The target is a bacterial putative ATP-dependent zinc protease domain-containing protein, and the binder is a helical minibinder of 82 residues. All structures and binding changes here come from a computational model that assesses predicted interfaces, not from measurement.

Target sequence: MKKQELLVIGWREWLDLPELQIKQMKAKIDTGARSSALHAFHIEQFQDEGKPMISFSVHPYQRDTHHTVIAQAQVLEWRLVRNSGGVAQLRPVIQTRVKLGEKQWPIELTLTNRDVMGFRMLLGREAVRQRFLVDPGHSFVLSHPRA

Starting binder: QPLSANAKEVIRRLREAKARAERAGRSVAVQIAEVMTSLALHGQGEVLYEILKGKELTQATLLEGLRELNPNKRAQYRAANQ

The binder sits on a site made mostly of strands. From helix 2, Val28, Ile32 and Val35 cover a hydrophobic patch of target Trp78, Leu80 and Leu90. Binder Gln31 hydrogen-bonds to the backbone of target Ala88 and Leu90, binder Ser38 and Leu39 meet target Gln45, and binder Gly43 bonds through its backbone to target Gln47. From helix 4, Leu66 joins the patch, Asn70 bonds to the backbone of target Trp78, Lys73 touches target Pro52, and Arg74 forms salt bridges with target Glu77 and Glu108. This design is the first baseline, and all mutations are in the binder.

## Variant 1: L39S and Y77E

Leu39 rests against target Gln45, while Tyr77, on helix 4, lies over target Gln74, Leu76 and Gln95 and bonds to the Gln95 backbone. With both mutations, the design is predicted to bind better than the baseline, and replaces it.

The pose shifts. Ser39 and the binder's Val35 backbone now hydrogen-bond to target Gln45, binder Glu77 has no steady contact, and binder Arg74 loses target Glu108. The new bonds may outweigh the losses, though this pair cannot assign credit.

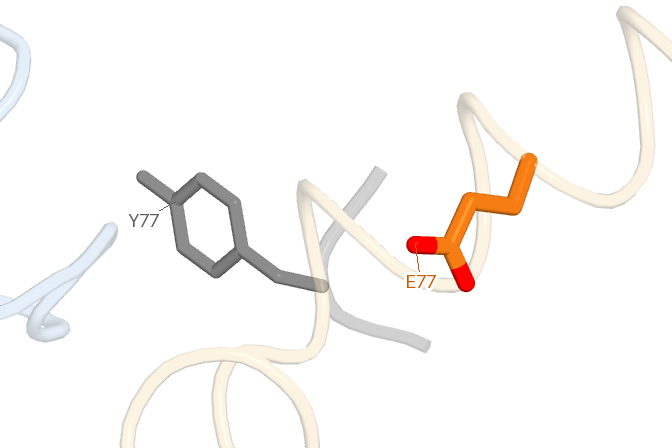
Y77E, with the old binder laid onto the new pose, the old side chain gray and the new one orange; target residues, blue in close-ups, are too distant to draw here. These views use one predicted model apiece and draw its polar contacts as dashes; the discussion ignores those that don't recur across predictions.

## Variant 2: N70Y

In the shifted pose, Asn70 on helix 4 only grazes target Leu76 and Glu77. Introducing N70Y severely compromises predicted affinity. The model cannot place the binder reliably, so the new contacts are unknown, but the ring may be too bulky here.

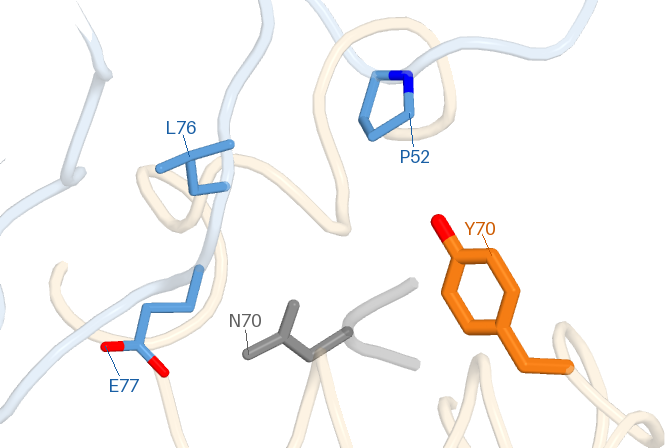
N70Y laid onto the earlier pose, with target Pro52, Leu76 and Glu77.

## Variant 3: S38P and L66E

Ser38 hydrogen-bonds to target Gln45, and Leu66 sits against target Trp78 and Leu90. Benchmarked against the baseline, this variant ranks far lower for predicted binding, with no dependable pose. Proline could distort helix 2, and glutamate brings charge to a hydrophobic patch; either might be responsible.

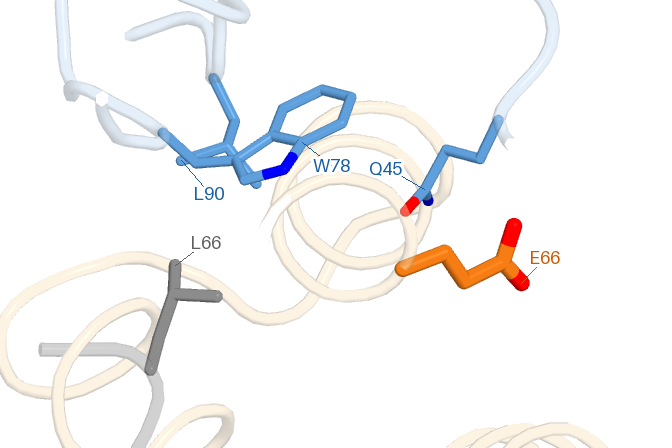
L66E laid onto the earlier pose, with target Gln45, Trp78 and Leu90.

## Variant 4: N70K

Lysine replaces Asn70, which lightly touches target Leu76 and Glu77. If N70K is made, binding is expected to be much poorer. No clear docking emerges despite the opposite charge of target Glu77, which suggests that side-chain length matters more here than charge.

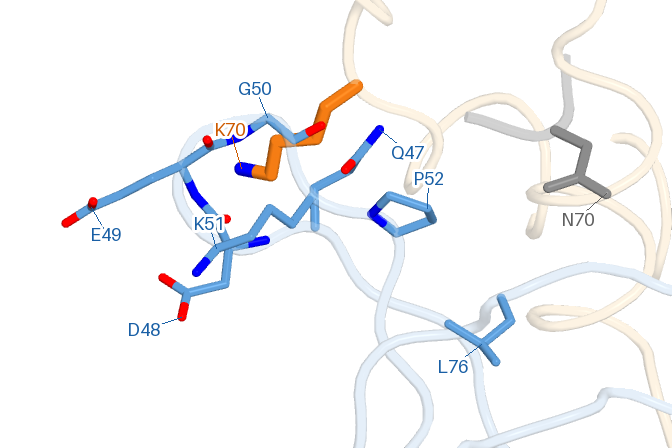
N70K laid onto the earlier pose, with target Gln47 through Pro52 and Leu76.

## Variant 5: S38Q

Glutamine replaces Ser38, a hydrogen-bond partner of target Gln45 on helix 2. Computed affinity increases, and S38Q joins the baseline. Gln38 only brushes Gln45, so the serine's bond appears dispensable, but the contacts do not explain the gain.

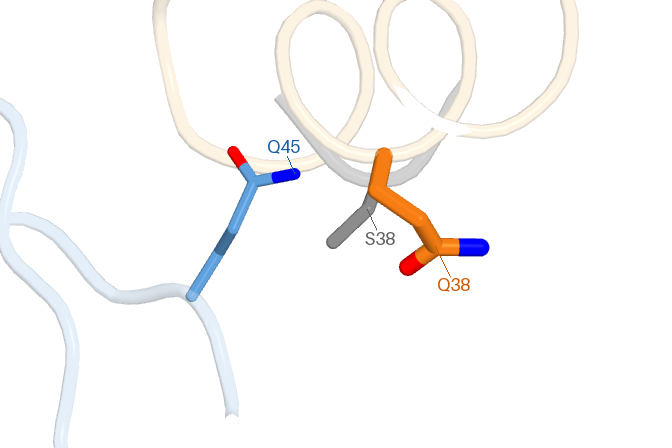
S38Q beside target Gln45.

## Variant 6: S39L

Ser39, hydrogen-bonded to target Gln45, reverts to leucine. The result is predicted to be a much poorer binder than the baseline.

Leu39 makes only glancing contact with target Gln45, Pro52 and Trp78. Binder Val35 loses its backbone bond to Gln45, and binder Leu66 leaves target Leu90. A small polar residue seems to suit position 39, supporting a role for serine in variant 1.

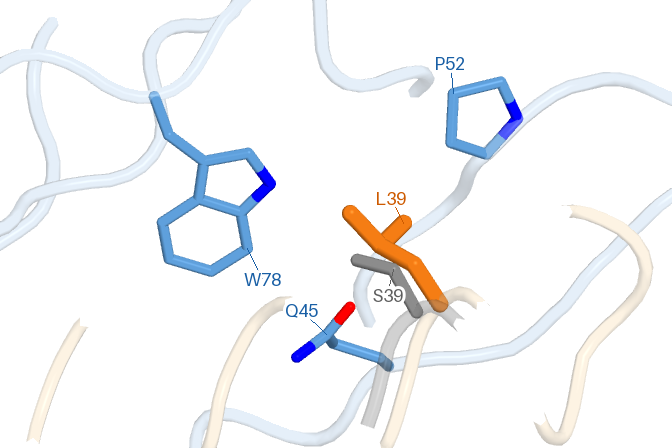
S39L with target Gln45, Pro52 and Trp78.

## Variant 7: V35I and G43Y

Val35 nestles against target Trp78 and Leu90 and bonds through its backbone to target Gln45; Gly43, in the loop after helix 2, skims target Gln47. Together, the mutations give a sharply reduced predicted affinity and an unresolved pose. Both add bulk, and their effects cannot be separated here.

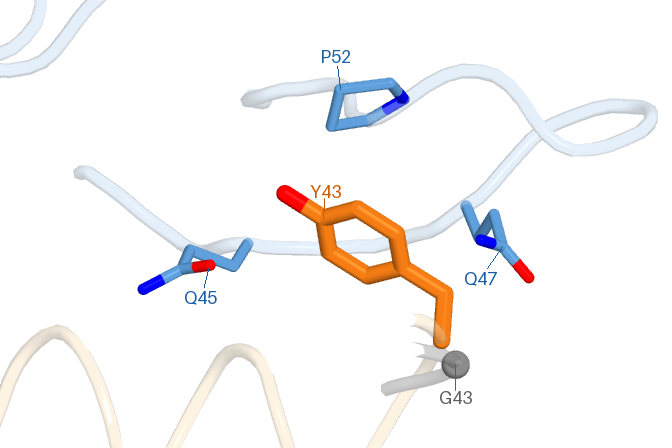
G43Y laid onto the earlier pose, with target Gln45, Gln47 and Pro52.

## Variant 8: V35I

Val35, in contact with target Gln45, Trp78 and Leu90, now changes alone. Against the baseline, V35I ranks far lower for modelled binding.

Ile35 keeps all these contacts, and binder Gln44 gains one with target Gln47, so the contacts leave the drop unexplained. The fit may be too snug for an extra carbon. V35I could account for the loss in variant 7, leaving G43Y undetermined.

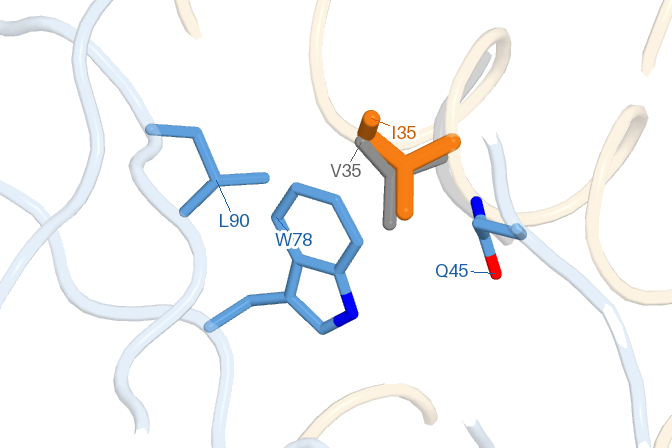
V35I with target Gln45, Trp78 and Leu90.

## Variant 9: Q38Y and P71V

Gln38 just reaches target Gln45, and Pro71 on helix 4 has no persistent target contact. With both changed, binding is expected to be far weaker.

Tyr38 leans on Gln45 and hydrogen-bonds to target Gln47, but the pose moves. Bonds from binder Gln31 to target Ala88, and from binder Val35 and Ser39 to target Gln45, disappear. These losses probably outweigh the gains, though either mutation could cause the shift.

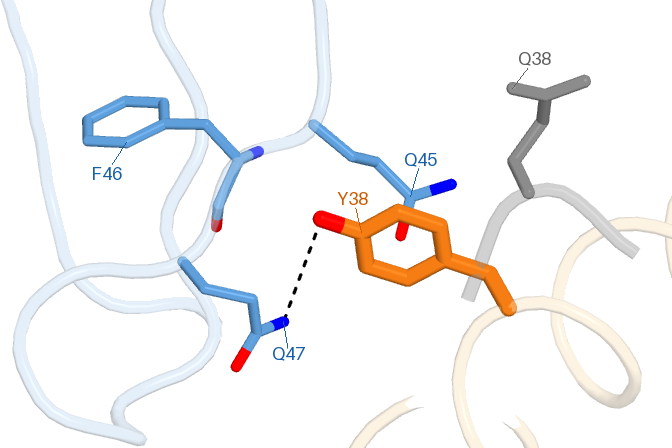
Q38Y with target Gln45, Phe46 and Gln47.

## Variant 10: N70F

Phenylalanine replaces Asn70, at the fringe of target Leu76 and Glu77. Computed affinity falls steeply relative to the baseline, again without a trustworthy pose. Tyrosine, lysine and phenylalanine all fare alike, suggesting that this position needs asparagine's compact polar amide.

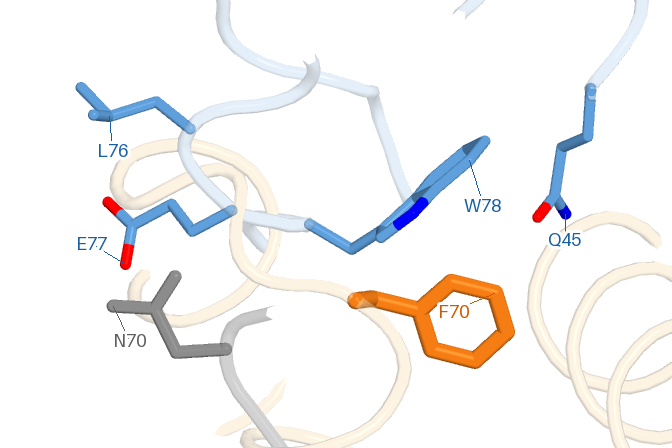
N70F laid onto the earlier pose, with target Gln45, Leu76, Glu77 and Trp78.

## Variant 11: K73L

Lys73 on helix 4 makes no lasting target contact in the current baseline. K73L yields a much better predicted binder and is carried forward.

Leu73 settles against target Pro52 and Glu77, and the pose shifts. Binder Gln38 and His42 close in on target Gln45, and binder Ser39 adds a backbone bond to it, while binder Leu66 leaves target Trp78 and Leu90. Leucine plausibly suits the nonpolar proline ring and encourages this closer fit around Gln45.

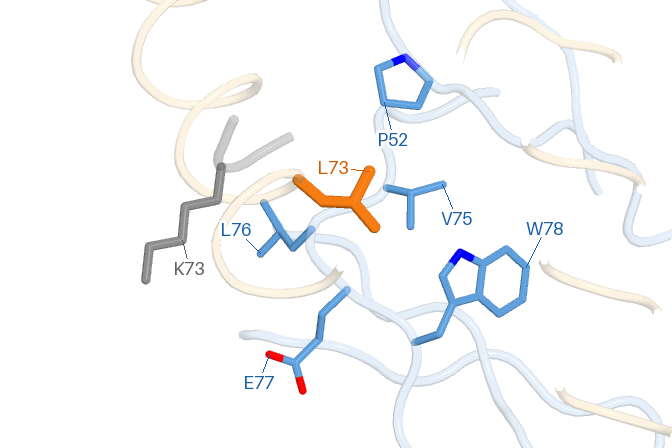
K73L with target Pro52 and Val75 through Trp78.

## Variant 12: E77A

Binder Glu77 now lies against target Gln74 and Leu76. Introducing E77A leaves predicted affinity about the same, and the baseline keeps glutamate. Ala77 scarcely reaches either residue, so these contacts probably contribute little.

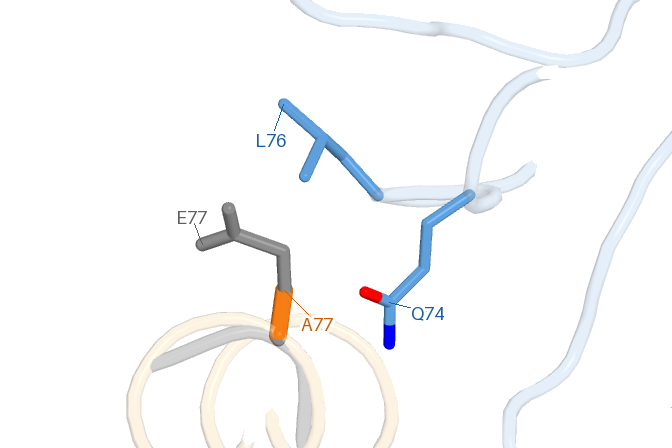
E77A with target Gln74 and Leu76.

## Variant 13: H42K

His42, in the loop after helix 2, rests on target Gln45 and Phe46. Compared with the baseline, H42K ranks far lower for predicted binding.

Lys42 keeps only Gln45. The pose shifts, removing binder Gln38's contact and binder Ser39's backbone bond with that residue. Binder Gln44 moves from target Pro52 to Gln47, and binder Leu66 regains the hydrophobic patch. The histidine ring may steady the arrangement around Gln45 better than a flexible, charged chain.

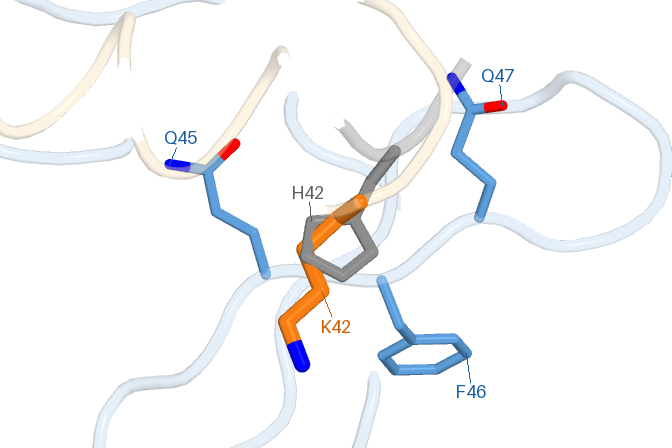
H42K with target Gln45, Phe46 and Gln47.

## Variant 14: V35K

Val35 still touches target Trp78 and Leu90, its backbone bonded to target Gln45. If it becomes lysine, binding is expected to be much poorer.

Lys35 contacts all three and hydrogen-bonds to Gln45, but binder Gln38, His42 and the Ser39 backbone lose their hold on that residue. Contacts gained by binder Gln44 and Leu66 do not compensate. As with isoleucine, a side chain larger than valine seems to fit badly.

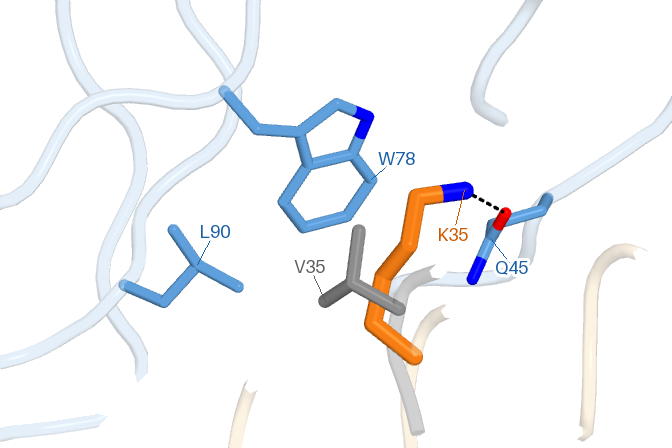
V35K with target Gln45, Trp78 and Leu90.

## Variant 15: I32F

Phenylalanine replaces Ile32, which presses on target Leu90 from helix 2. Modelled affinity drops far below the baseline, and the binder's placement becomes uncertain. Both residues are hydrophobic, so the ring's size or shape is the likelier problem.

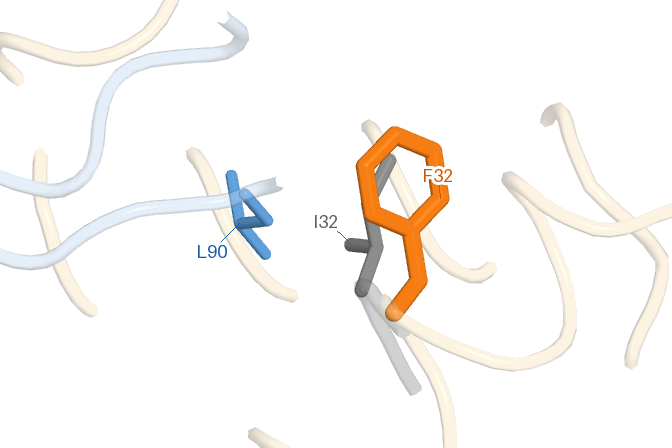
I32F laid onto the earlier pose, with target Leu90.

## Variant 16: G43P and E77Q

Gly43 grazes target Gln47, and binder Glu77 contacts target Gln74 and Leu76. The double mutant is predicted to bind far more weakly than the baseline.

The pose moves, and neither new residue holds a target contact. Binder Ser39 loses its backbone bond to target Gln45, and binder Gln44 leaves target Pro52. Since position 77 tolerates alanine, proline constraining the loop is the likelier cause, though it is not tested alone.

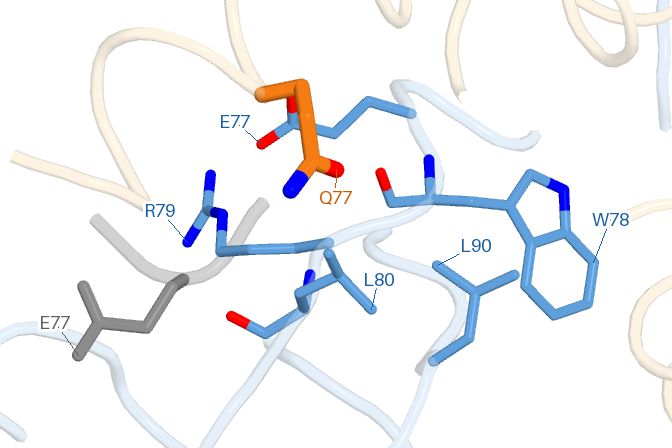
E77Q, with the old binder laid onto the new pose, beside target Glu77 through Leu80 and Leu90.

## Variant 17: A5P and Q31E

Ala5 on helix 1 has no regular target contact, while Gln31 lies on target Leu90 and bonds to the backbone of target Ala88 and Leu90. Introduced together, the mutations greatly compromise predicted affinity, and no reliable pose remains. Glutamate lacks glutamine's hydrogen-bond donor, and proline may disturb helix 1; either could contribute.

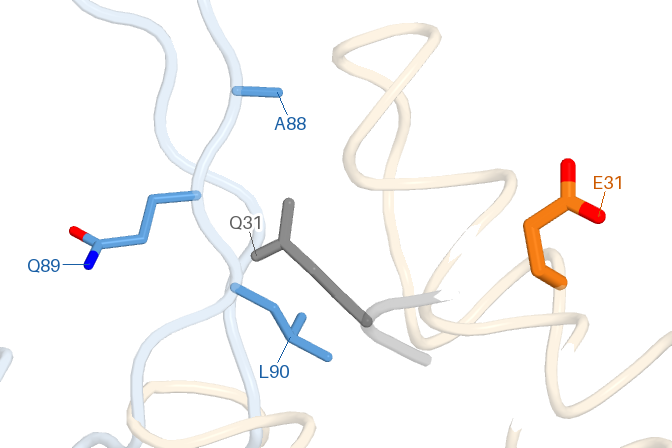
Q31E laid onto the earlier pose, with target Ala88, Gln89 and Leu90.

## Final design

The best design is variant 11, carrying S38Q, L39S, K73L and Y77E. Its predicted binding is far better than the start's, and its interface is modelled with confidence.

Final binder: QPLSANAKEVIRRLREAKARAERAGRSVAVQIAEVMTQSALHGQGEVLYEILKGKELTQATLLEGLRELNPNLRAQERAANQ

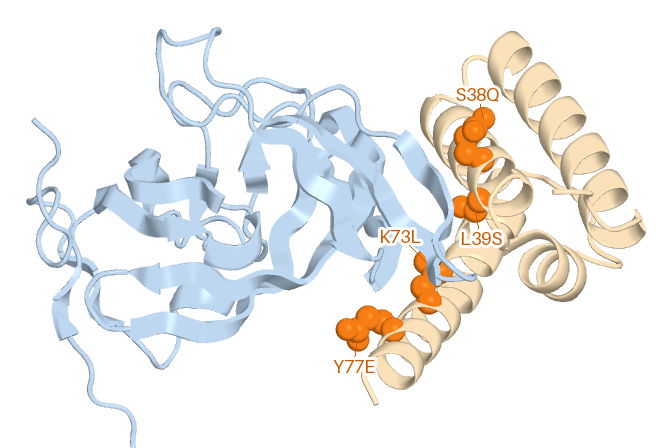
The final complex, with the target pale blue, the binder pale orange and side chains that differ from the start as orange spheres.

## What this target wants

The predictions favor closely fitted aliphatic residues over target Trp78, Leu80 and Leu90: binder Val28, Ile32 and Val35, with Gln31 bonding to the target backbone alongside. Around target Gln45, they favor a small hydrogen-bonding serine at binder position 39, supported by Gln38 and His42. On helix 4, they favor hydrophobic Leu73 against target Pro52 and compact Asn70, bonded to the backbone of target Trp78. Binder Arg74 pairs with target Glu77 and Glu108 but, like Val28, is untested, while binder position 77 accepts glutamate or alanine.

The predictions disfavor larger side chains at binder positions 32, 35 and 70, leucine at 39 and lysine at 42. Prolines at 5, 38 and 43 and glutamates at 31 and 66 are also suspect, although each appears only alongside another mutation.